The target is human StAR-related lipid transfer protein 6.

Target sequence: MDFKAIAQQTAQEVLGYNRDTSGWKVVKTSKKITVSSKASRKFHGNLYRVEGIIPESPAKLSDFLYQTGDRITWDKSLQVYNMVHRIDSDTFICHTITQSFAVGSISPRDFIDLVYIKRYEGNMNIISSKSVDFPEYPPSSNYIRGYNHPCGFVCSPMEENPAYSKLVMFVQTEMRGKLSPSIIEKTMPSNLVNFILNAKDGIKAHRTPSRRGFHHNSHS

Starting binder: GQEELMLELVELLMAWIENPDVDEKKVKRAARRYMRNGGSIEALIAGLAKVAREKDYDGQILYLLLQFILQAVFDEEDDEDDE

Every structure and binding outcome here is a prediction from a modeled interface, not a measurement.

What happens to the binder with valine in place of Leu62, tryptophan in place of Leu66 and leucine in place of Phe68?

Prediction: Modeled affinity is lower, so the starting design remains the incumbent, the best so far. Within helix 4, position 62 loses its packing against target Phe101 and Val103, while positions 66 and 68 still meet target Phe101 and Ser190, respectively. Lost hydrophobic contact may contribute, but the edits cannot be judged separately.

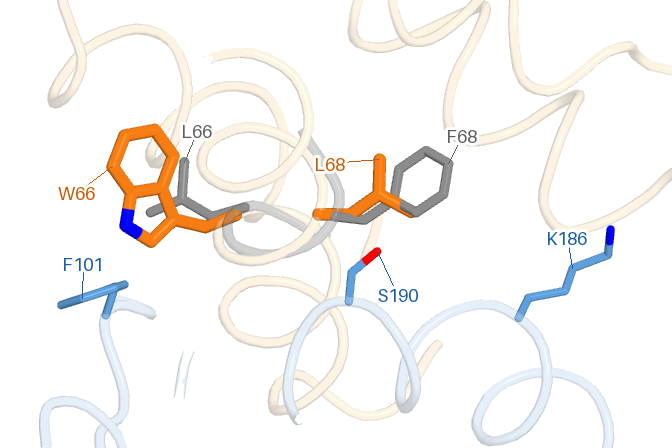
Leucine replacing Phe68 and tryptophan replacing Leu66, with old side chains gray, new ones orange, and target Phe101, Lys186 and Ser190 blue. Each close-up shows one of several predicted models, with close polar atoms joined by dashes; the discussion ignores those that don't recur across predictions.

What does phenylalanine in place of Met14 do?

Prediction: The design is predicted to bind better and becomes the incumbent. Neither side chain at this helix 1 position holds a lasting contact with the target, so the contacts do not explain the gain.

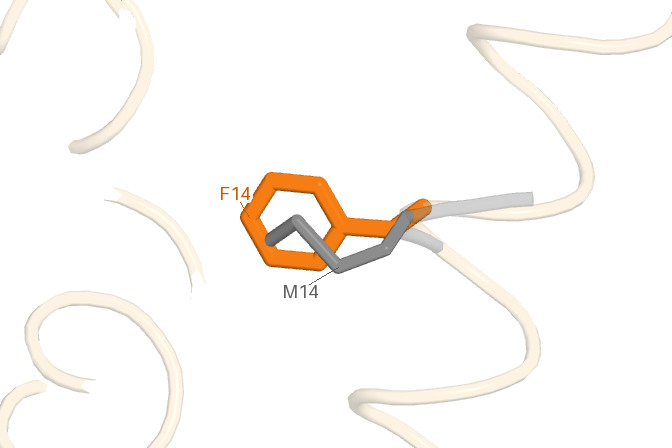
Phenylalanine replacing Met14, with no target residue near enough to show.

What about proline in place of Gly59, leucine in place of Gln60 and alanine in place of Phe74?

Prediction: Computed affinity is much lower, and these helix 4 edits are dropped. Pro59 rests against target Ile106, but Leu60 cannot make glutamine's hydrogen bonds to target Thr98 and the Gln99 backbone. Ala74 gives up packing against target Lys31 and Leu197, and binder Tyr63 also loses contacts. This design alone cannot assign the blame.

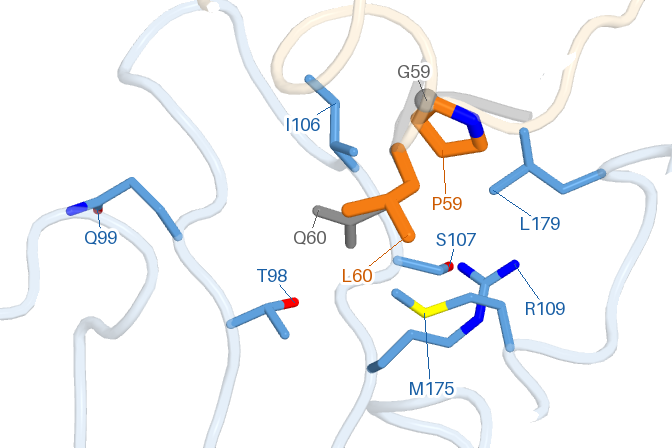
Leucine replacing Gln60 and proline replacing Gly59, near target Thr98, Gln99, Ile106 and Arg109.

How does alanine in place of Phe74 fare alone?

Prediction: The edit is predicted to be slightly beneficial and is kept. The ring's packing against target Lys31 and Leu197 gives way to a backbone hydrogen bond with Lys31, and binder Arg53 gains contacts with target Ser105 and Ile106. The ring seems dispensable, which suggests that the previous loss involved Pro59, Leu60 or both.

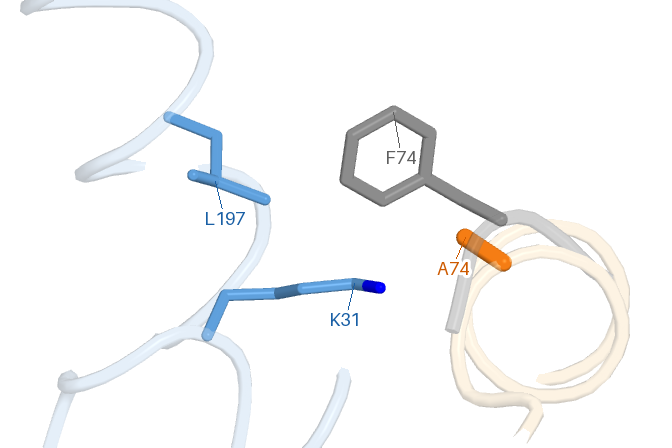
Alanine replacing Phe74, beside target Lys31 and Leu197.

What follows from valine in place of Ile17?

Prediction: The design is predicted to bind worse, so isoleucine stays. Ile17, in helix 1, lies against target Ile183, whereas the shorter valine only grazes it and target Lys186. This hydrophobic contact seems to depend on isoleucine's reach and shape.

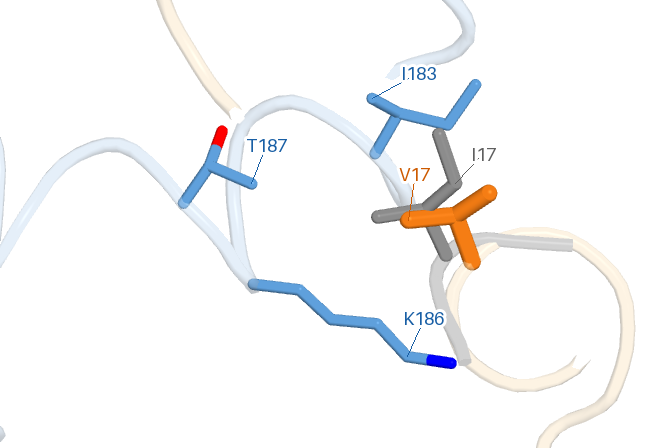
Valine replacing Ile17, near target Ile183, Lys186 and Thr187.

What comes of glycine in place of Asp56, valine in place of Ile69 and serine in place of Leu70?

Prediction: Modeled affinity is higher, and all three edits carry forward. Loop position 56 only brushes target Lys178 before and after. In helix 4, position 69 still has no stable contact, and Ser70 just reaches target Asn194. Elsewhere, binder Tyr57 gains packing against target Lys178, and the backbone of binder Asn19 hydrogen-bonds to target Lys186. Flexible glycine might help the loop settle, but no edit is tested alone.

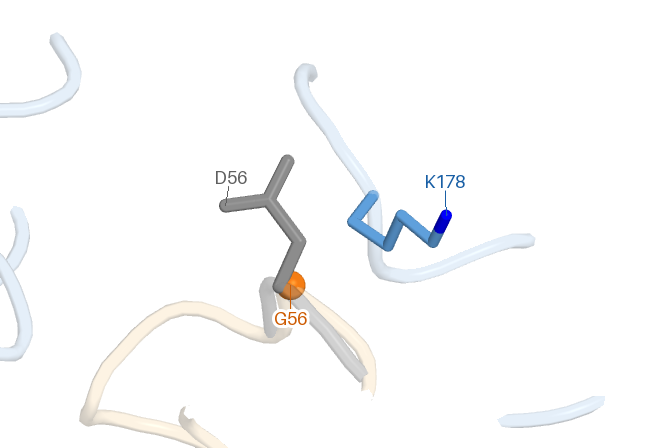
Glycine replacing Asp56, beside target Lys178.

How does the binder respond to glutamate in place of Trp16?

Prediction: The edit is predicted to be strongly deleterious and is discarded. In helix 1, Trp16 packs against target Lys186 and Thr187, and its backbone hydrogen-bonds to that lysine. With glutamate, the binder cannot be placed reliably. A charge complementary to lysine is apparently no substitute for a broad ring.

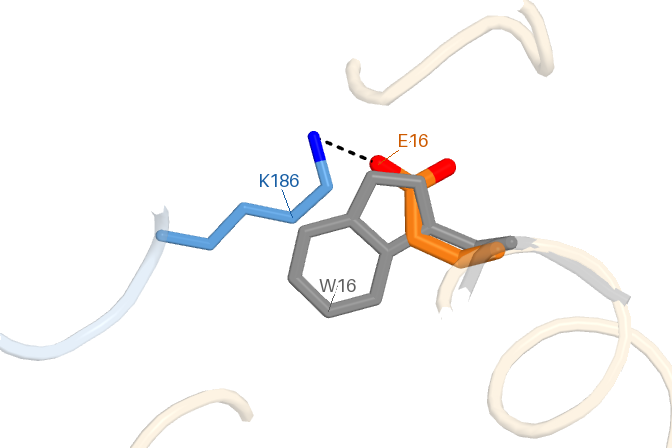
Glutamate replacing Trp16, with target Lys186 and the old binder overlaid on the new pose.

What is the effect of serine in place of Gln71?

Prediction: The edit is predicted to be neutral, and the incumbent stands. Gln71, in helix 4, touches target Lys28, Ser190, Val193 and Asn194, with hydrogen bonds to Ser30 and Asn194. Serine instead hydrogen-bonds to target Lys28. That bond may compensate, or glutamine's contacts may matter less than they appear to.

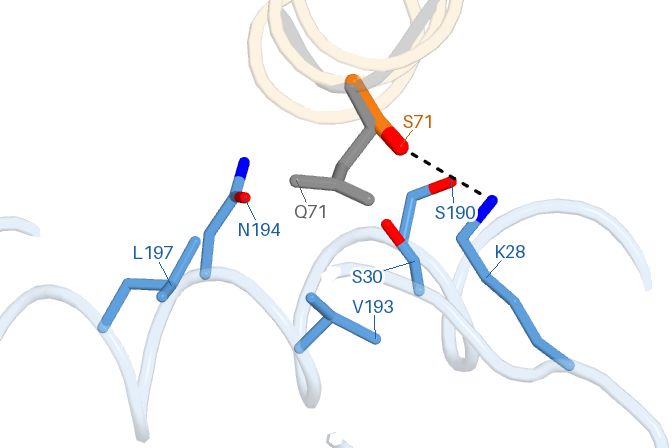
Serine replacing Gln71, among target Lys28, Ser30, Ser190, Val193 and Asn194.

What happens with phenylalanine in place of Tyr63?

Prediction: Expected affinity is lower, so tyrosine remains. Both rings reach from helix 4 to target Lys76, Ser77 and Phe101, and phenylalanine also meets Asn191. However, binder Gln67 loses a hydrogen bond to target Asn194. The hydroxyl may suit these partly polar surroundings, though the direct contacts do not explain the difference.

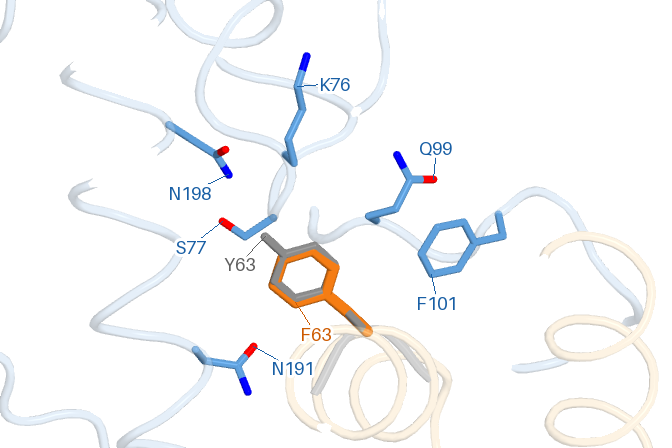
Phenylalanine replacing Tyr63, near target Lys76, Ser77, Phe101 and Asn191.

How does tryptophan in place of Tyr57 fare?

Prediction: This design is predicted to bind far worse and is set aside. Tyr57, in a loop, rests against target Lys178, Leu179 and Ile183. Tryptophan misses Leu179, and binder Asn19, Arg53 and Gln60 lose contacts while others form. The bulkier ring may shift how the binder sits.

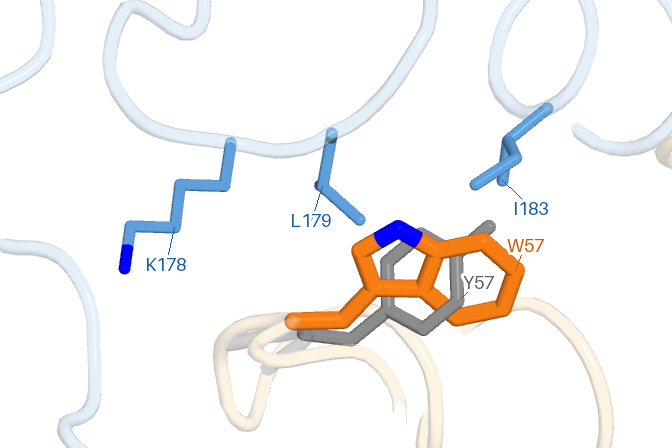
Tryptophan replacing Tyr57, beside target Lys178, Leu179 and Ile183.

And tryptophan in place of Asp58?

Prediction: Modeled affinity falls sharply, and aspartate stays. From the same loop, Asp58 forms a salt bridge with target Arg109 and nestles against Ile144 and Leu179. Tryptophan leaves the binder's placement uncertain. Lost charge, added bulk or both could be responsible.

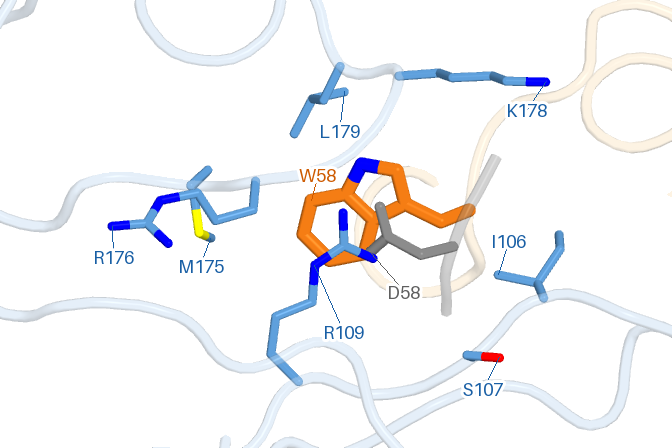
Tryptophan replacing Asp58, near target Arg109, Met175, Lys178 and Leu179.

What does tyrosine in place of Ile17 do?

Prediction: It is predicted to be highly deleterious and is not kept. Tyrosine still meets target Ile183, but binder Tyr57 loses its packing against target Lys178 and Leu179, and binder Asn19 loses its bond to target Lys186. Taken with the valine result, this suggests a site sized for isoleucine, where a large ring disturbs other contacts.

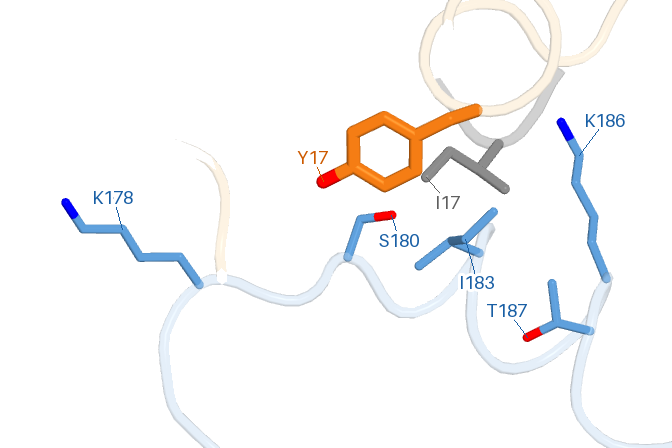
Tyrosine replacing Ile17, near target Lys178, Ile183 and Lys186.

What about alanine in place of Tyr63?

Prediction: Computed affinity is far lower, leaving the incumbent unchanged. Alanine removes the ring that lies against target Lys76, Ser77 and Phe101, and no dependable bound arrangement emerges. Since phenylalanine costs less, the ring probably provides an anchor that the hydroxyl refines.

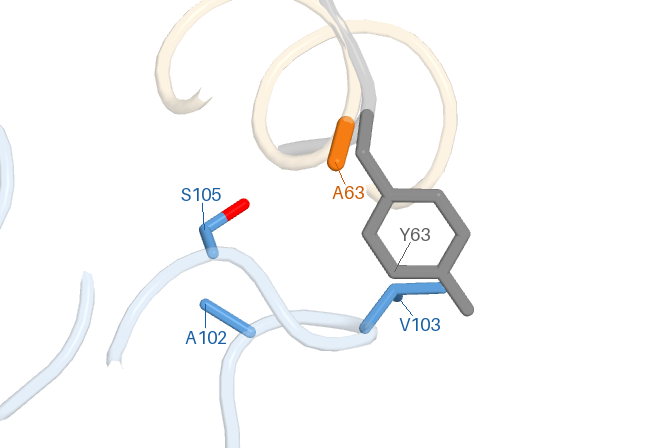
Alanine replacing Tyr63, with target Ala102, Val103 and Ser105 and the old binder overlaid on the new pose.

What results from tyrosine in place of Trp16?

Prediction: The design is predicted to bind worse, so tryptophan is retained. Tyrosine preserves the packing and backbone hydrogen bond with target Lys186 but loses contact with Thr187. It costs less than glutamate, consistent with a smaller aromatic surface doing part of tryptophan's job.

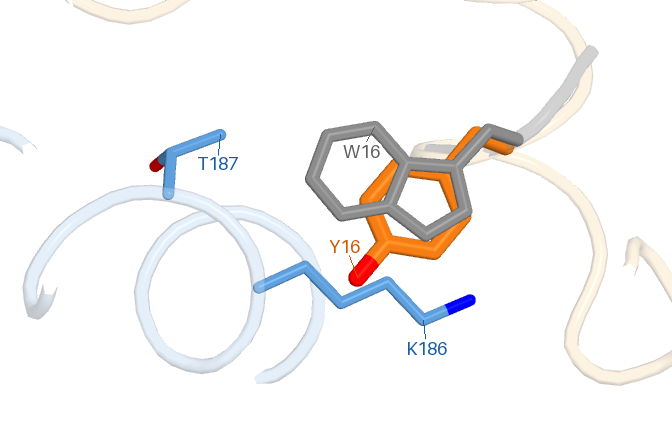
Tyrosine replacing Trp16, beside target Lys186 and Thr187.

How do methionine in place of Ala49, valine in place of Leu66 and arginine in place of Gln71 fare together?

Prediction: The combination is predicted to be deleterious and is dropped. Position 49, in helix 3, still meets target Val103, and position 66 still meets target Phe101. Arg71 loses the hydrogen bond to target Ser30 and brings positive charge beside target Lys28, while binder Ile17 and Asn19 lose contacts. Repulsion is plausible, but no single edit can be blamed.

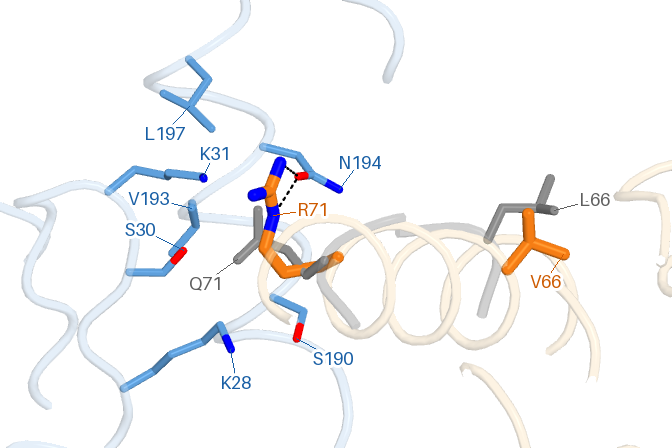
Arginine replacing Gln71 and valine replacing Leu66, with target Lys28, Ser30, Ser190 and Asn194.

What is the effect of glutamine in place of Asp78?

Prediction: Modeled affinity is about the same, so aspartate stays. Asp78, in helix 4, hardly reaches target Lys31, while glutamine hydrogen-bonds to that residue's backbone. Contacts elsewhere come and go, with no evident net benefit.

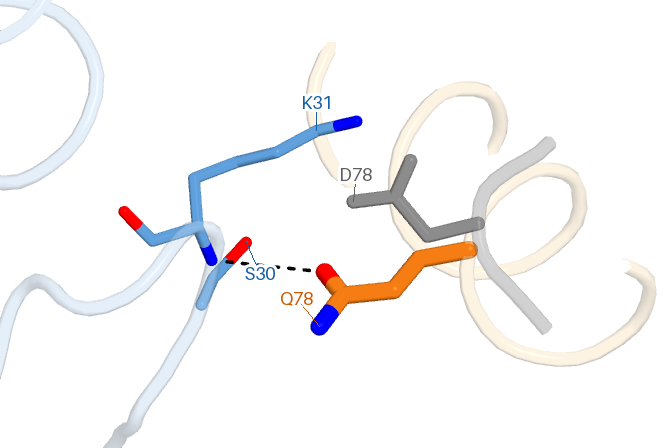
Glutamine replacing Asp78, beside target Ser30 and Lys31.

The best design overall carries Phe14, Gly56, Val69, Ser70 and Ala74. It is predicted to bind far better than the start, with a confidently modeled interface.

Its sequence: GQEELMLELVELLFAWIENPDVDEKKVKRAARRYMRNGGSIEALIAGLAKVAREKGYDGQILYLLLQFVSQAVADEEDDEDDE

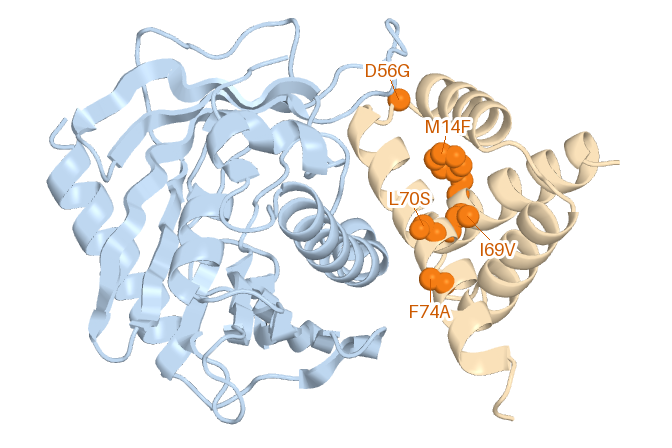
The whole final complex, with the target pale blue, the binder pale orange and side chains that differ from the start as orange spheres.

The predictions favor a binder anchored through helix 1, the loop before helix 4, and helix 4 itself. In helix 1, they prefer tryptophan at 16 against target Lys186 and Thr187, and isoleucine at 17 against target Ile183. In the loop, they prefer tyrosine at 57 across target Lys178, Leu179 and Ile183, and a compact, acidic aspartate at 58 facing target Arg109. In helix 4, they prefer tyrosine at 63, hydroxyl included, against target Lys76, Ser77 and Phe101.

Phenylalanine at 14 is favored for no visible reason, and alanine at 74 slightly so, while serine at 71 and glutamine at 78 are tolerated. Support for binder Gly56, Val69 and Ser70, and for keeping Gly59, Gln60 and Leu62, comes only from combined edits. The predictions argue against shrinking the side chains at 16, 17 or 63, and against adding bulk at 17, 57 or 58.